Client: The target is a bacterial zinc finger Ogr/Delta-type domain-containing protein: MDQKPTCPHCGTEMKKWRTPEYSTWTSNFQWVCFNDECPYYVRGWDWIWKEQGVKASYRHRLDPATGTTGPLPAWDKDAHKDQIIEE

The starting binder is a nanobody: ELQLVESGGGLVQAGGSLTVSCAASGDISSFDILGWSRQAPGKERELVAEIFDYGPNSYADTVKGRFTISRDNAKNTLYLQMNSLKPEDTAMYYCAANRFLRYGFTAHWGQGTQVTVSG

Here is the predicted structure of the unmutated complex.
Amino acid sequence: MDQKPTCPHCGTEMKKWRTPEYSTWTSNFQWVCFNDECPYYVRGWDWIWKEQGVKASYRHRLDPATGTTGPLPAWDKDAHKDQIIEE
Amino acid sequence: ELQLVESGGGLVQAGGSLTVSCAASGDISSFDILGWSRQAPGKERELVAEIFDYGPNSYADTVKGRFTISRDNAKNTLYLQMNSLKPEDTAMYYCAANRFLRYGFTAHWGQGTQVTVSG
């Protein structure tokens, strides 16, 4: 991969996130926006509270193998950060 | 324990349409991400479509515009409508469910339903 993709919601470079071994995703990693100030993440707290009555949000993710994008549920700002792959 | 059972697969002519269904033994609204994957002979399983409570559905580039994922929470059923089918869509189709909230992590797969596109 020549360049890190950027988050379409905030423009920040995304980070490689190790796909959990028991997940239904097949890529070894996905790109995830871990910007805590990302509008997608920030507005997600109100969205999920209104829709489900649960304190959680989501981050933007991109599966490099399929081009699919979607949410990664996050129950606090540190959720999933232990699976970031640093280069 | 959630169990997922796919149905609706079969043989269809190229250009045709088919809907596959996934019946769940438990409440699918408690899962964050539901999806369909497929595995063709000799290939790795690949994600086809995902549906979320809180975002637009997502599709693999190879199926965009032809496939539609949907769900009926009252019937605990996930669907994949496949239109304009091609021989390259021939695969075993699996439904899947993931839960990440409340610190629980579970991933569940169905046993699959075969879709064969001739022509």
């Amino acid at each position: 991969m020549d360049q890190k993709p950027t988050c379409p919601h905030c423009g920040t470079e995304m980070k490689k996130w190790r796909t959990p071994e028991y997940s239904t995703w097949t890529s070894n990693f996905q790109w995830v926006c871990f910007n805590d100030e990302c509008p997608y993440y920030v507005r997600g707290w109100d969205w999920i509270w209104k829709e489900q009555g649960v304190k959680a949000s989501y981050r933007h993710r991109l599966d490099p193998a399929t081009g699919t994008t979607g949410p990664l549920p996050a129950w606090d700002k540190d959720a999933h950060k232990d699976q970031i792959i640093e280069e | 324990e959630l169990q997922l059972v796919e149905s609706g697969g079969g043989l269809v002519q190229a250009g045709g349409s088919l809907t596959v269904s996934c019946a769940a033994s438990g409440d699918i609204s408690s899962f964050d991400i539901l999806g369909w994957s497929r595995q063709a002979p000799g290939k790795e399983r690949e994600l086809v479509a995902e549906i979320f409570d809180y975002g637009p559905n997502s599709y693999a580039d190879t199926v965009k515009g032809r496939f539609t994922i949907s769900r009926d929470n009252a019937k605990n059923t996930l669907y994949l409508q496949m239109n304009s089918l091609k021989p390259e869509d021939t695969a075993m189709y699996y439904c899947a469910a993931n839960r990440f909230l409340r610190y629980g992590f579970t991933a569940h797969w169905g046993q699959g339903t075969q879709v064969t596109v001739s022509g």

What is the site like?

Consultant: Numbering each chain sequentially, without antibody conventions, it spans the target's loop around Thr24, a helical patch around Trp47, and strands and loops from Tyr58 to His80. The starting nanobody has no reliable pose. All structures and outcomes here are computed predictions, so experiments might show something different.

Client: In the first round, is the H108T variant worse at binding than the start?

Consultant: No, they're predicted to be comparable. With either histidine or threonine at this CDR3 position, there is no dependable pose to interpret. The start remains the parent sequence, meaning the best design so far.

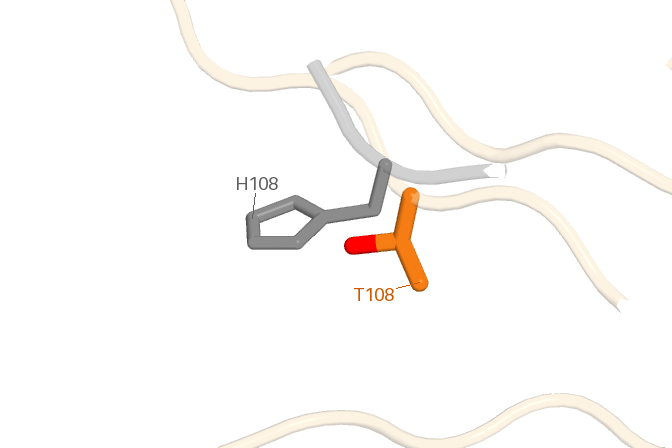
H108T with no target residue near enough to draw, in a scheme of gray for old side chains, orange for new and blue for the target. Here and below, any dashes link polar atoms that lie close in one sampled model; the text follows the consensus of the predictions, so the two can differ.

Client: What happens to affinity when S30R and Y103G are introduced?

Consultant: Predicted affinity rises, and both mutations are kept. A pose emerges in which CDR3's Gly103 grazes target Trp75, while CDR1's Arg30 has no steady partner. Removing tyrosine may relieve crowding or let the loop bend, but neither mutation can be credited alone.

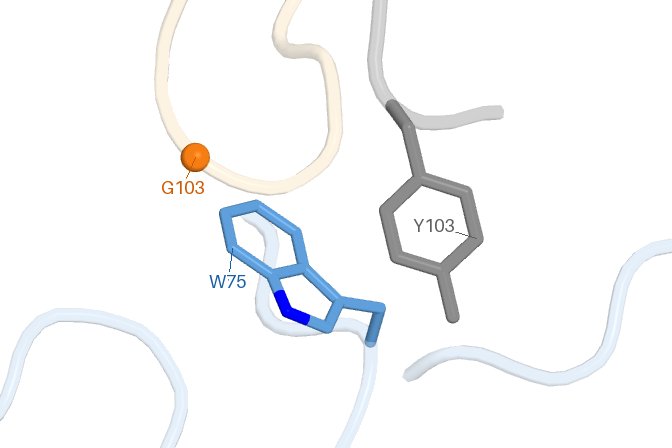
Y103G beside target Trp75, with the old binder laid onto the new pose.

Client: Does L101V with R102H retain, exceed or fall short of the parent sequence's binding?

Consultant: It falls short in the prediction, so both are dropped. In CDR3, Leu101 brushes target Trp75, while Arg102 lies against that ring and forms a salt bridge with target Asp76. The variant has no reliable pose. Shorter, mostly neutral histidine probably cannot replace arginine, though valine may contribute.

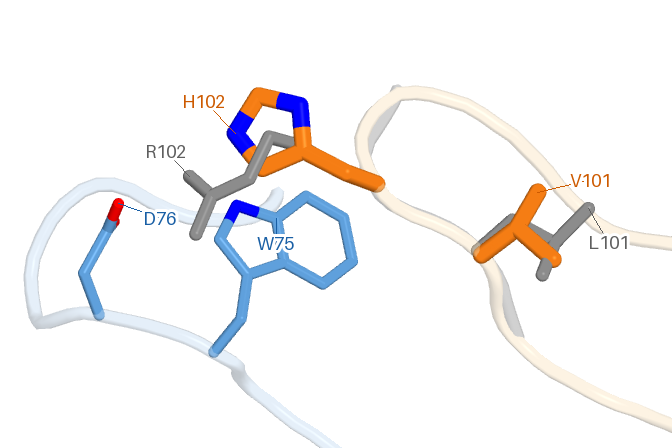
R102H and L101V near target Trp75 and Asp76.

Client: Would G55E with N98Q bind more weakly or more strongly?

Consultant: More strongly, by prediction, and both carry forward. In CDR2, Gly55 has no steady contact, whereas Glu55 hydrogen-bonds to target Tyr40 and rests against it and Pro71. In CDR3, Gln98 keeps asparagine's packing and hydrogen bond with target Thr24, adding a bond to its backbone and contact with Ser23. Binder Tyr54 also shifts from target Tyr58 and Pro71 to Glu51 and Gln52. Longer polar reach plausibly helps at either mutated position.

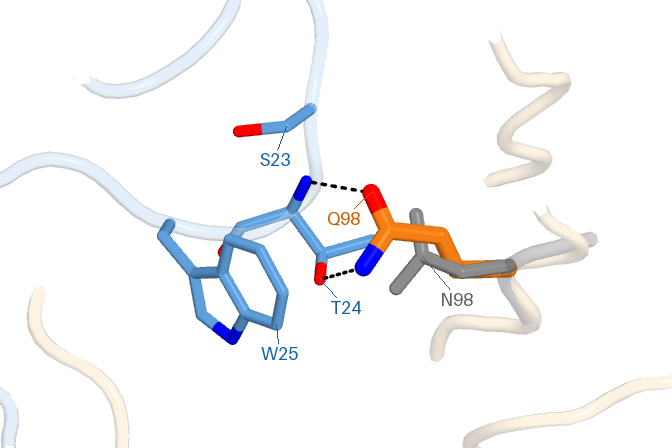
N98Q with target Ser23, Thr24 and Trp25.

Client: Is Q98R worse at binding than this parent sequence?

Consultant: Yes, it is predicted to be far worse, so glutamine stays. Its hydrogen bonds to target Thr24 give way to an uncertain pose. Arginine is longer, charged and unable to accept hydrogen bonds through its side chain, which may suit this loop poorly.

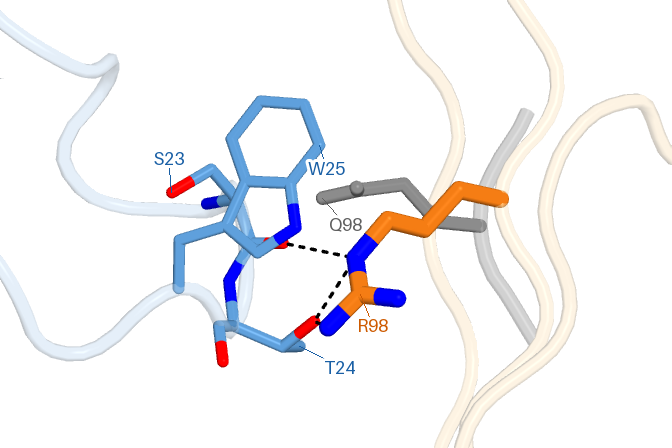
Q98R with target Ser23, Thr24 and Trp25.

Client: What does Y54F do to affinity?

Consultant: Modelled affinity holds steady, and the parent sequence stands. Either CDR2 ring sits against target Trp47, Glu51 and Gln52, suggesting that the hydroxyl adds little.

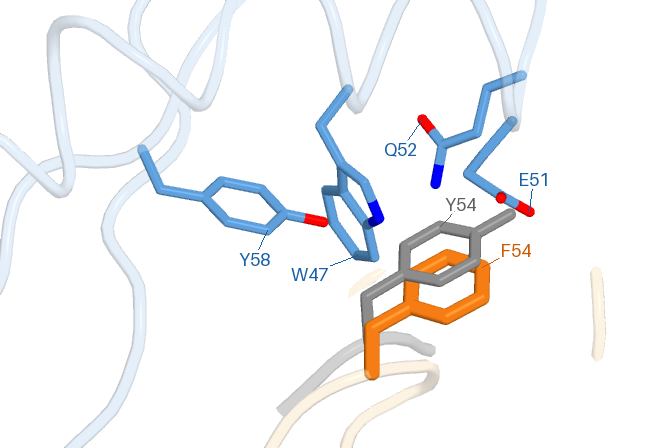
Y54F among target Trp47, Glu51, Gln52 and Tyr58.

Client: Do E55T, Q98M and F105L together match, exceed or fall short of the parent sequence?

Consultant: Predicted binding falls far short, and none is kept. In the parent sequence, Glu55 and Gln98 hydrogen-bond to target Tyr40 and Thr24, and CDR3's Phe105 covers target Pro20, Tyr22 and Ser23. The variant cannot be placed reliably. Lost polar bonds are a plausible cause, but the three effects are inseparable.

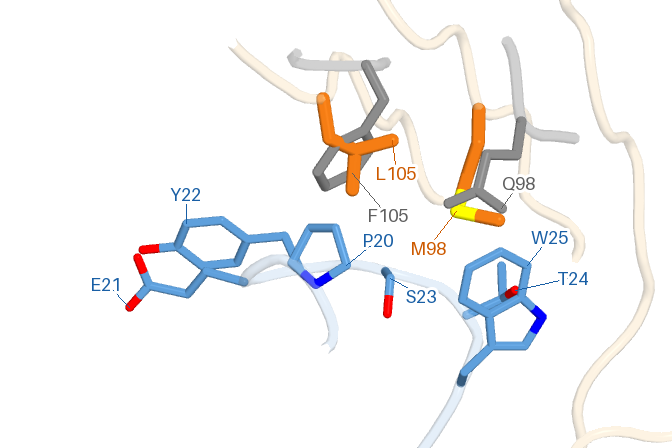
F105L and Q98M along the target stretch from Pro20 to Trp25.

Client: Would F31L with Y54F bind more weakly or more strongly?

Consultant: Probably neither: computed binding is roughly equal, so neither is adopted. In CDR1, Phe31 has no steady partner, while Leu31 meets target Ile48 and Tyr58. The binder's ring at 54 keeps target Trp47 but trades Glu51 and Gln52 for Tyr58 and Pro71. Losses elsewhere, including binder Glu55 against target Pro71, may offset the gains.

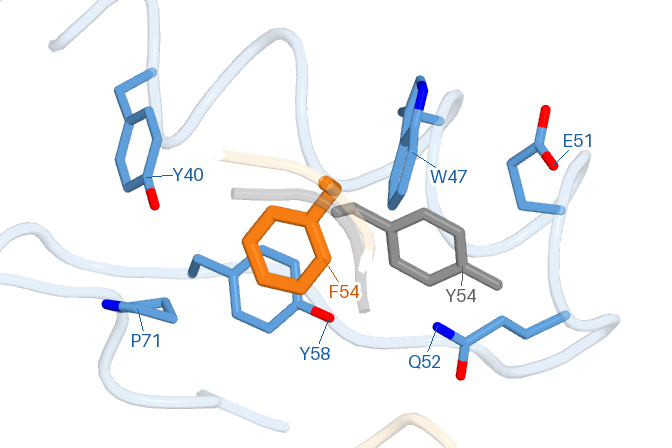
Y54F with target Tyr40, Trp47, Glu51, Gln52, Tyr58 and Pro71.

Client: Is Q98L a worse binder than the parent sequence?

Consultant: Yes, far worse in the prediction, and it is discarded. Leucine's side chain cannot reproduce glutamine's hydrogen bonds to target Thr24, and no dependable pose remains. Taken with arginine, this suggests the position needs a neutral polar group.

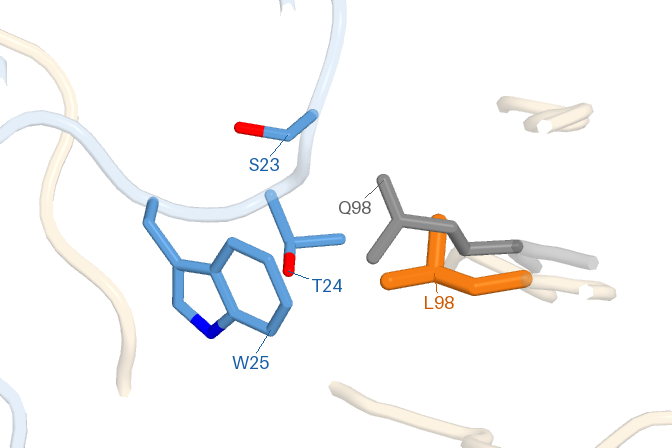
Q98L with target Ser23, Thr24 and Trp25.

Client: What happens to affinity with E50D?

Consultant: Expected affinity falls, so Glu50 stays. This CDR2 residue hydrogen-bonds to target Trp25 and forms a salt bridge with Arg61. Aspartate keeps the hydrogen bond but loses the bridge, probably because it is one carbon shorter. Framework contacts also rearrange, with those to target Thr66 and Thr68 among the losses.

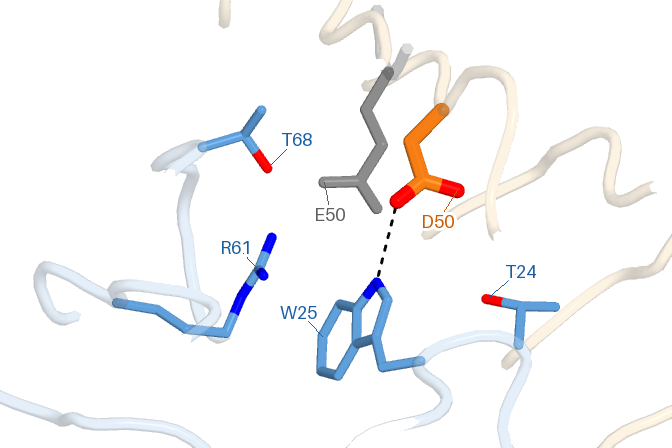
E50D with target Thr24, Trp25, Arg61 and Thr68.

Client: Does combining D53S, Y54F and F105V retain, exceed or fall short of the parent sequence's binding?

Consultant: It is predicted to exceed it, and all three carry forward. In CDR2, Ser53 only grazes target Gln52, to which aspartate hydrogen-bonds. Phe54 keeps the same helical partners, and Val105 still meets target Pro20, Tyr22 and Ser23. These contacts don't explain the gain. Y54F alone is neutral, which points toward the other mutations or the combination.

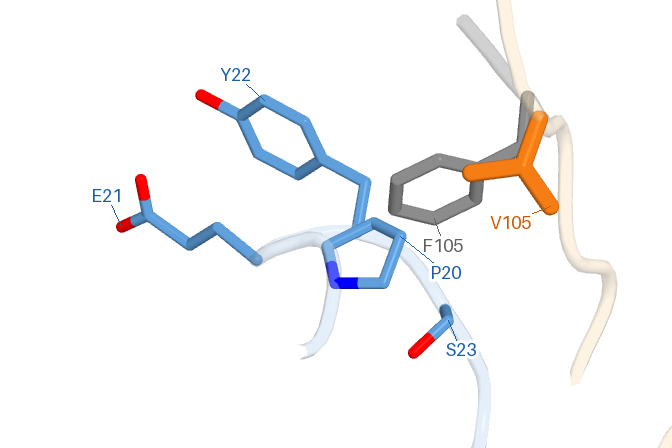
F105V beside target Pro20, Glu21, Tyr22 and Ser23.

Client: Would F31L with F100W weaken binding or strengthen it?

Consultant: Probably neither, as the predictions are about level, and the parent sequence stays. Leu31 reaches target Val54, where Phe31 has no steady contact. In CDR3, Trp100 keeps phenylalanine's target partners, Trp25, Leu72, Pro73 and His80, and adds Trp17 and Pro20. However, binder Asp32, Phe54 and Glu55 each lose some packing, so the mutations may merely redistribute contact.

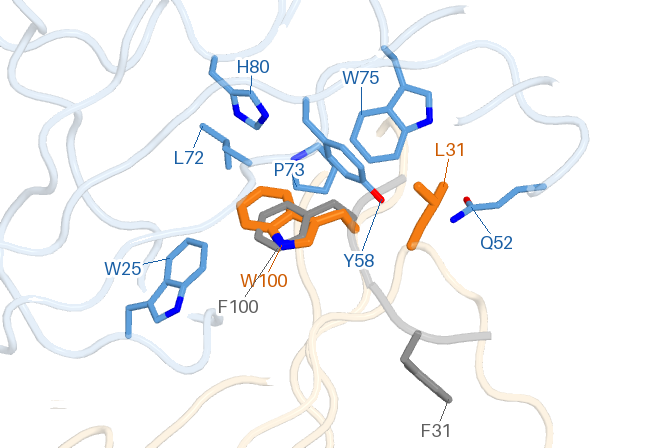
F100W and F31L with target residues including Trp25, Tyr58, Leu72, Pro73 and His80.

Client: Is the variant with E50Y, A96V and V105P worse at binding?

Consultant: Yes, modelled binding is far worse, and all are dropped. No reliable pose survives. Tyrosine removes the charge that pairs with target Arg61, valine adds bulk where CDR3's Ala96 skims target Thr24, and proline may distort the backbone facing target Pro20, Tyr22 and Ser23. Any of these could be responsible.

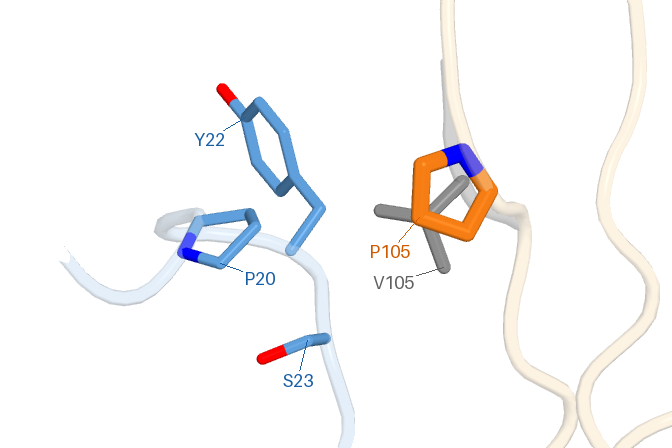
V105P near target Pro20, Tyr22 and Ser23, with the variant laid onto the earlier design's pose.

Client: How does affinity respond to S53D, E55G and T106Y?

Consultant: Predicted affinity falls, so none is kept. Gly55 gives up glutamate's hydrogen bond to target Tyr40 and its packing there and on Pro71. Asp53 only brushes target Trp47 and Gln52, while CDR3 position 106 has no steady contact either way. Binder Phe54 also slips off target Glu51 and Gln52. Losing Glu55 seems the likeliest cause, though this round doesn't isolate it.

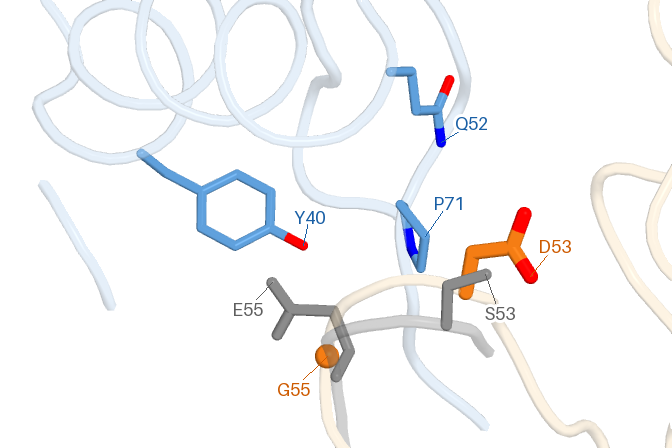
E55G and S53D with target Tyr40, Gln52 and Pro71.

Client: Does I33F with A107S match, exceed or fall short of the parent sequence?

Consultant: Its computed binding falls short, and both are dropped. CDR1's Phe33 keeps isoleucine's contact with target Trp25 and adds Pro71 and Pro73. In CDR3, Ala107 lightly touches target Tyr22 and Thr24, while Ser107 hydrogen-bonds to the Tyr22 backbone. The added contacts leave the decline unexplained.

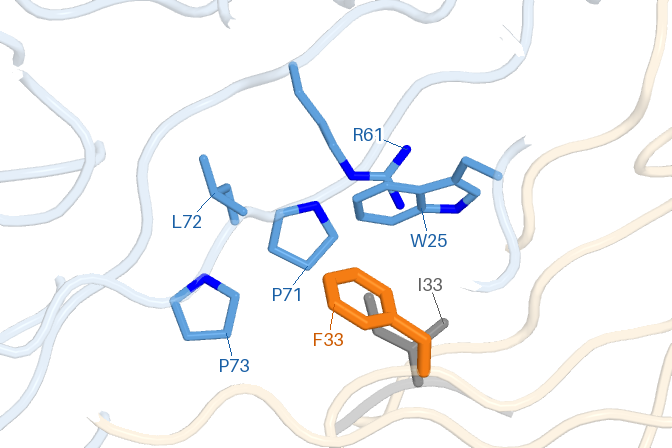
I33F among target Trp25, Arg61, Pro71, Leu72 and Pro73.

Client: Would N57P bind more weakly or more strongly?

Consultant: More strongly, the prediction suggests, and it is kept. Neither residue at this CDR2 position steadily touches the target, although binder Phe54 gains packing against target Tyr58. Proline restricts the backbone, so it may hold the loop in a shape suited to binding.

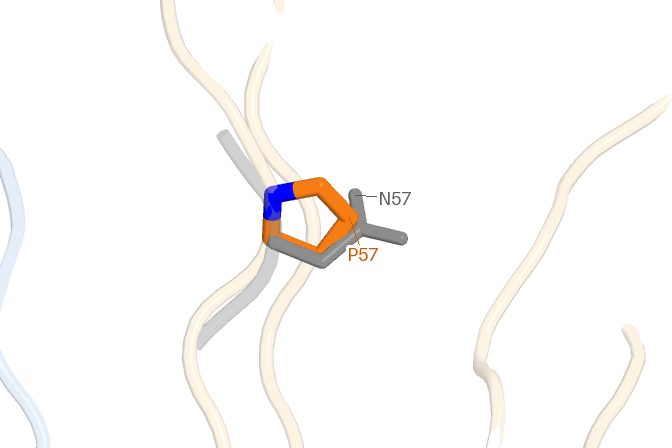
N57P, with no target residue near enough to draw.

Client: Which design is best overall?

Consultant: The one carrying S30R, D53S, Y54F, G55E, N57P, N98Q, Y103G and F105V. It is predicted to bind far better than the start, with moderate confidence in its interface.

Its sequence is: ELQLVESGGGLVQAGGSLTVSCAASGDISRFDILGWSRQAPGKERELVAEIFSFEPPSYADTVKGRFTISRDNAKNTLYLQMNSLKPEDTAMYYCAAQRFLRGGVTAHWGQGTQVTVSG

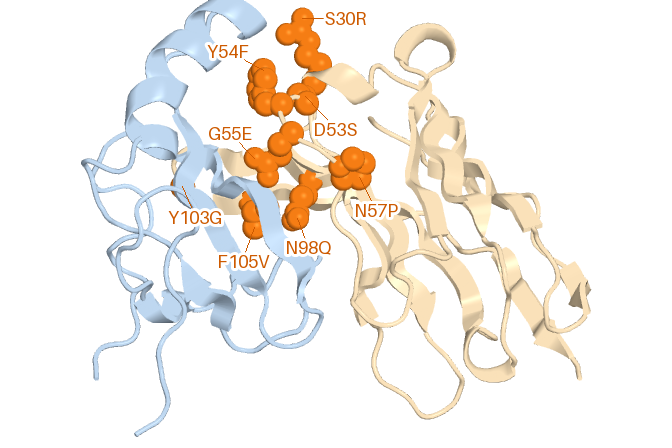
The final complex, with the target pale blue, the binder pale orange and side chains that differ from the start as orange spheres.

Client: What does this target want from a binder?

Consultant: The predictions favor polar side chains with enough reach: binder Glu50 for target Trp25 and Arg61, Gln98 for target Thr24 and, on less direct evidence, Glu55 for target Tyr40 and Arg102 for target Trp75 and Asp76.

Around these, they favor hydrophobic packing: binder Ile33 and Phe100 on target Trp25, Phe52 on target Pro71, an aromatic ring at 54 against the helical patch, and a nonpolar side chain at 105, where valine suffices. Binder Pro57 and perhaps Gly103 seem to help through loop shape.

They disfavor shortening Glu50, placing arginine or leucine at 98, and combinations that remove Glu55 or Arg102. Variants with larger rings at 33 or 100 gain contacts without improving predicted binding, so extra contact alone is a poor guide.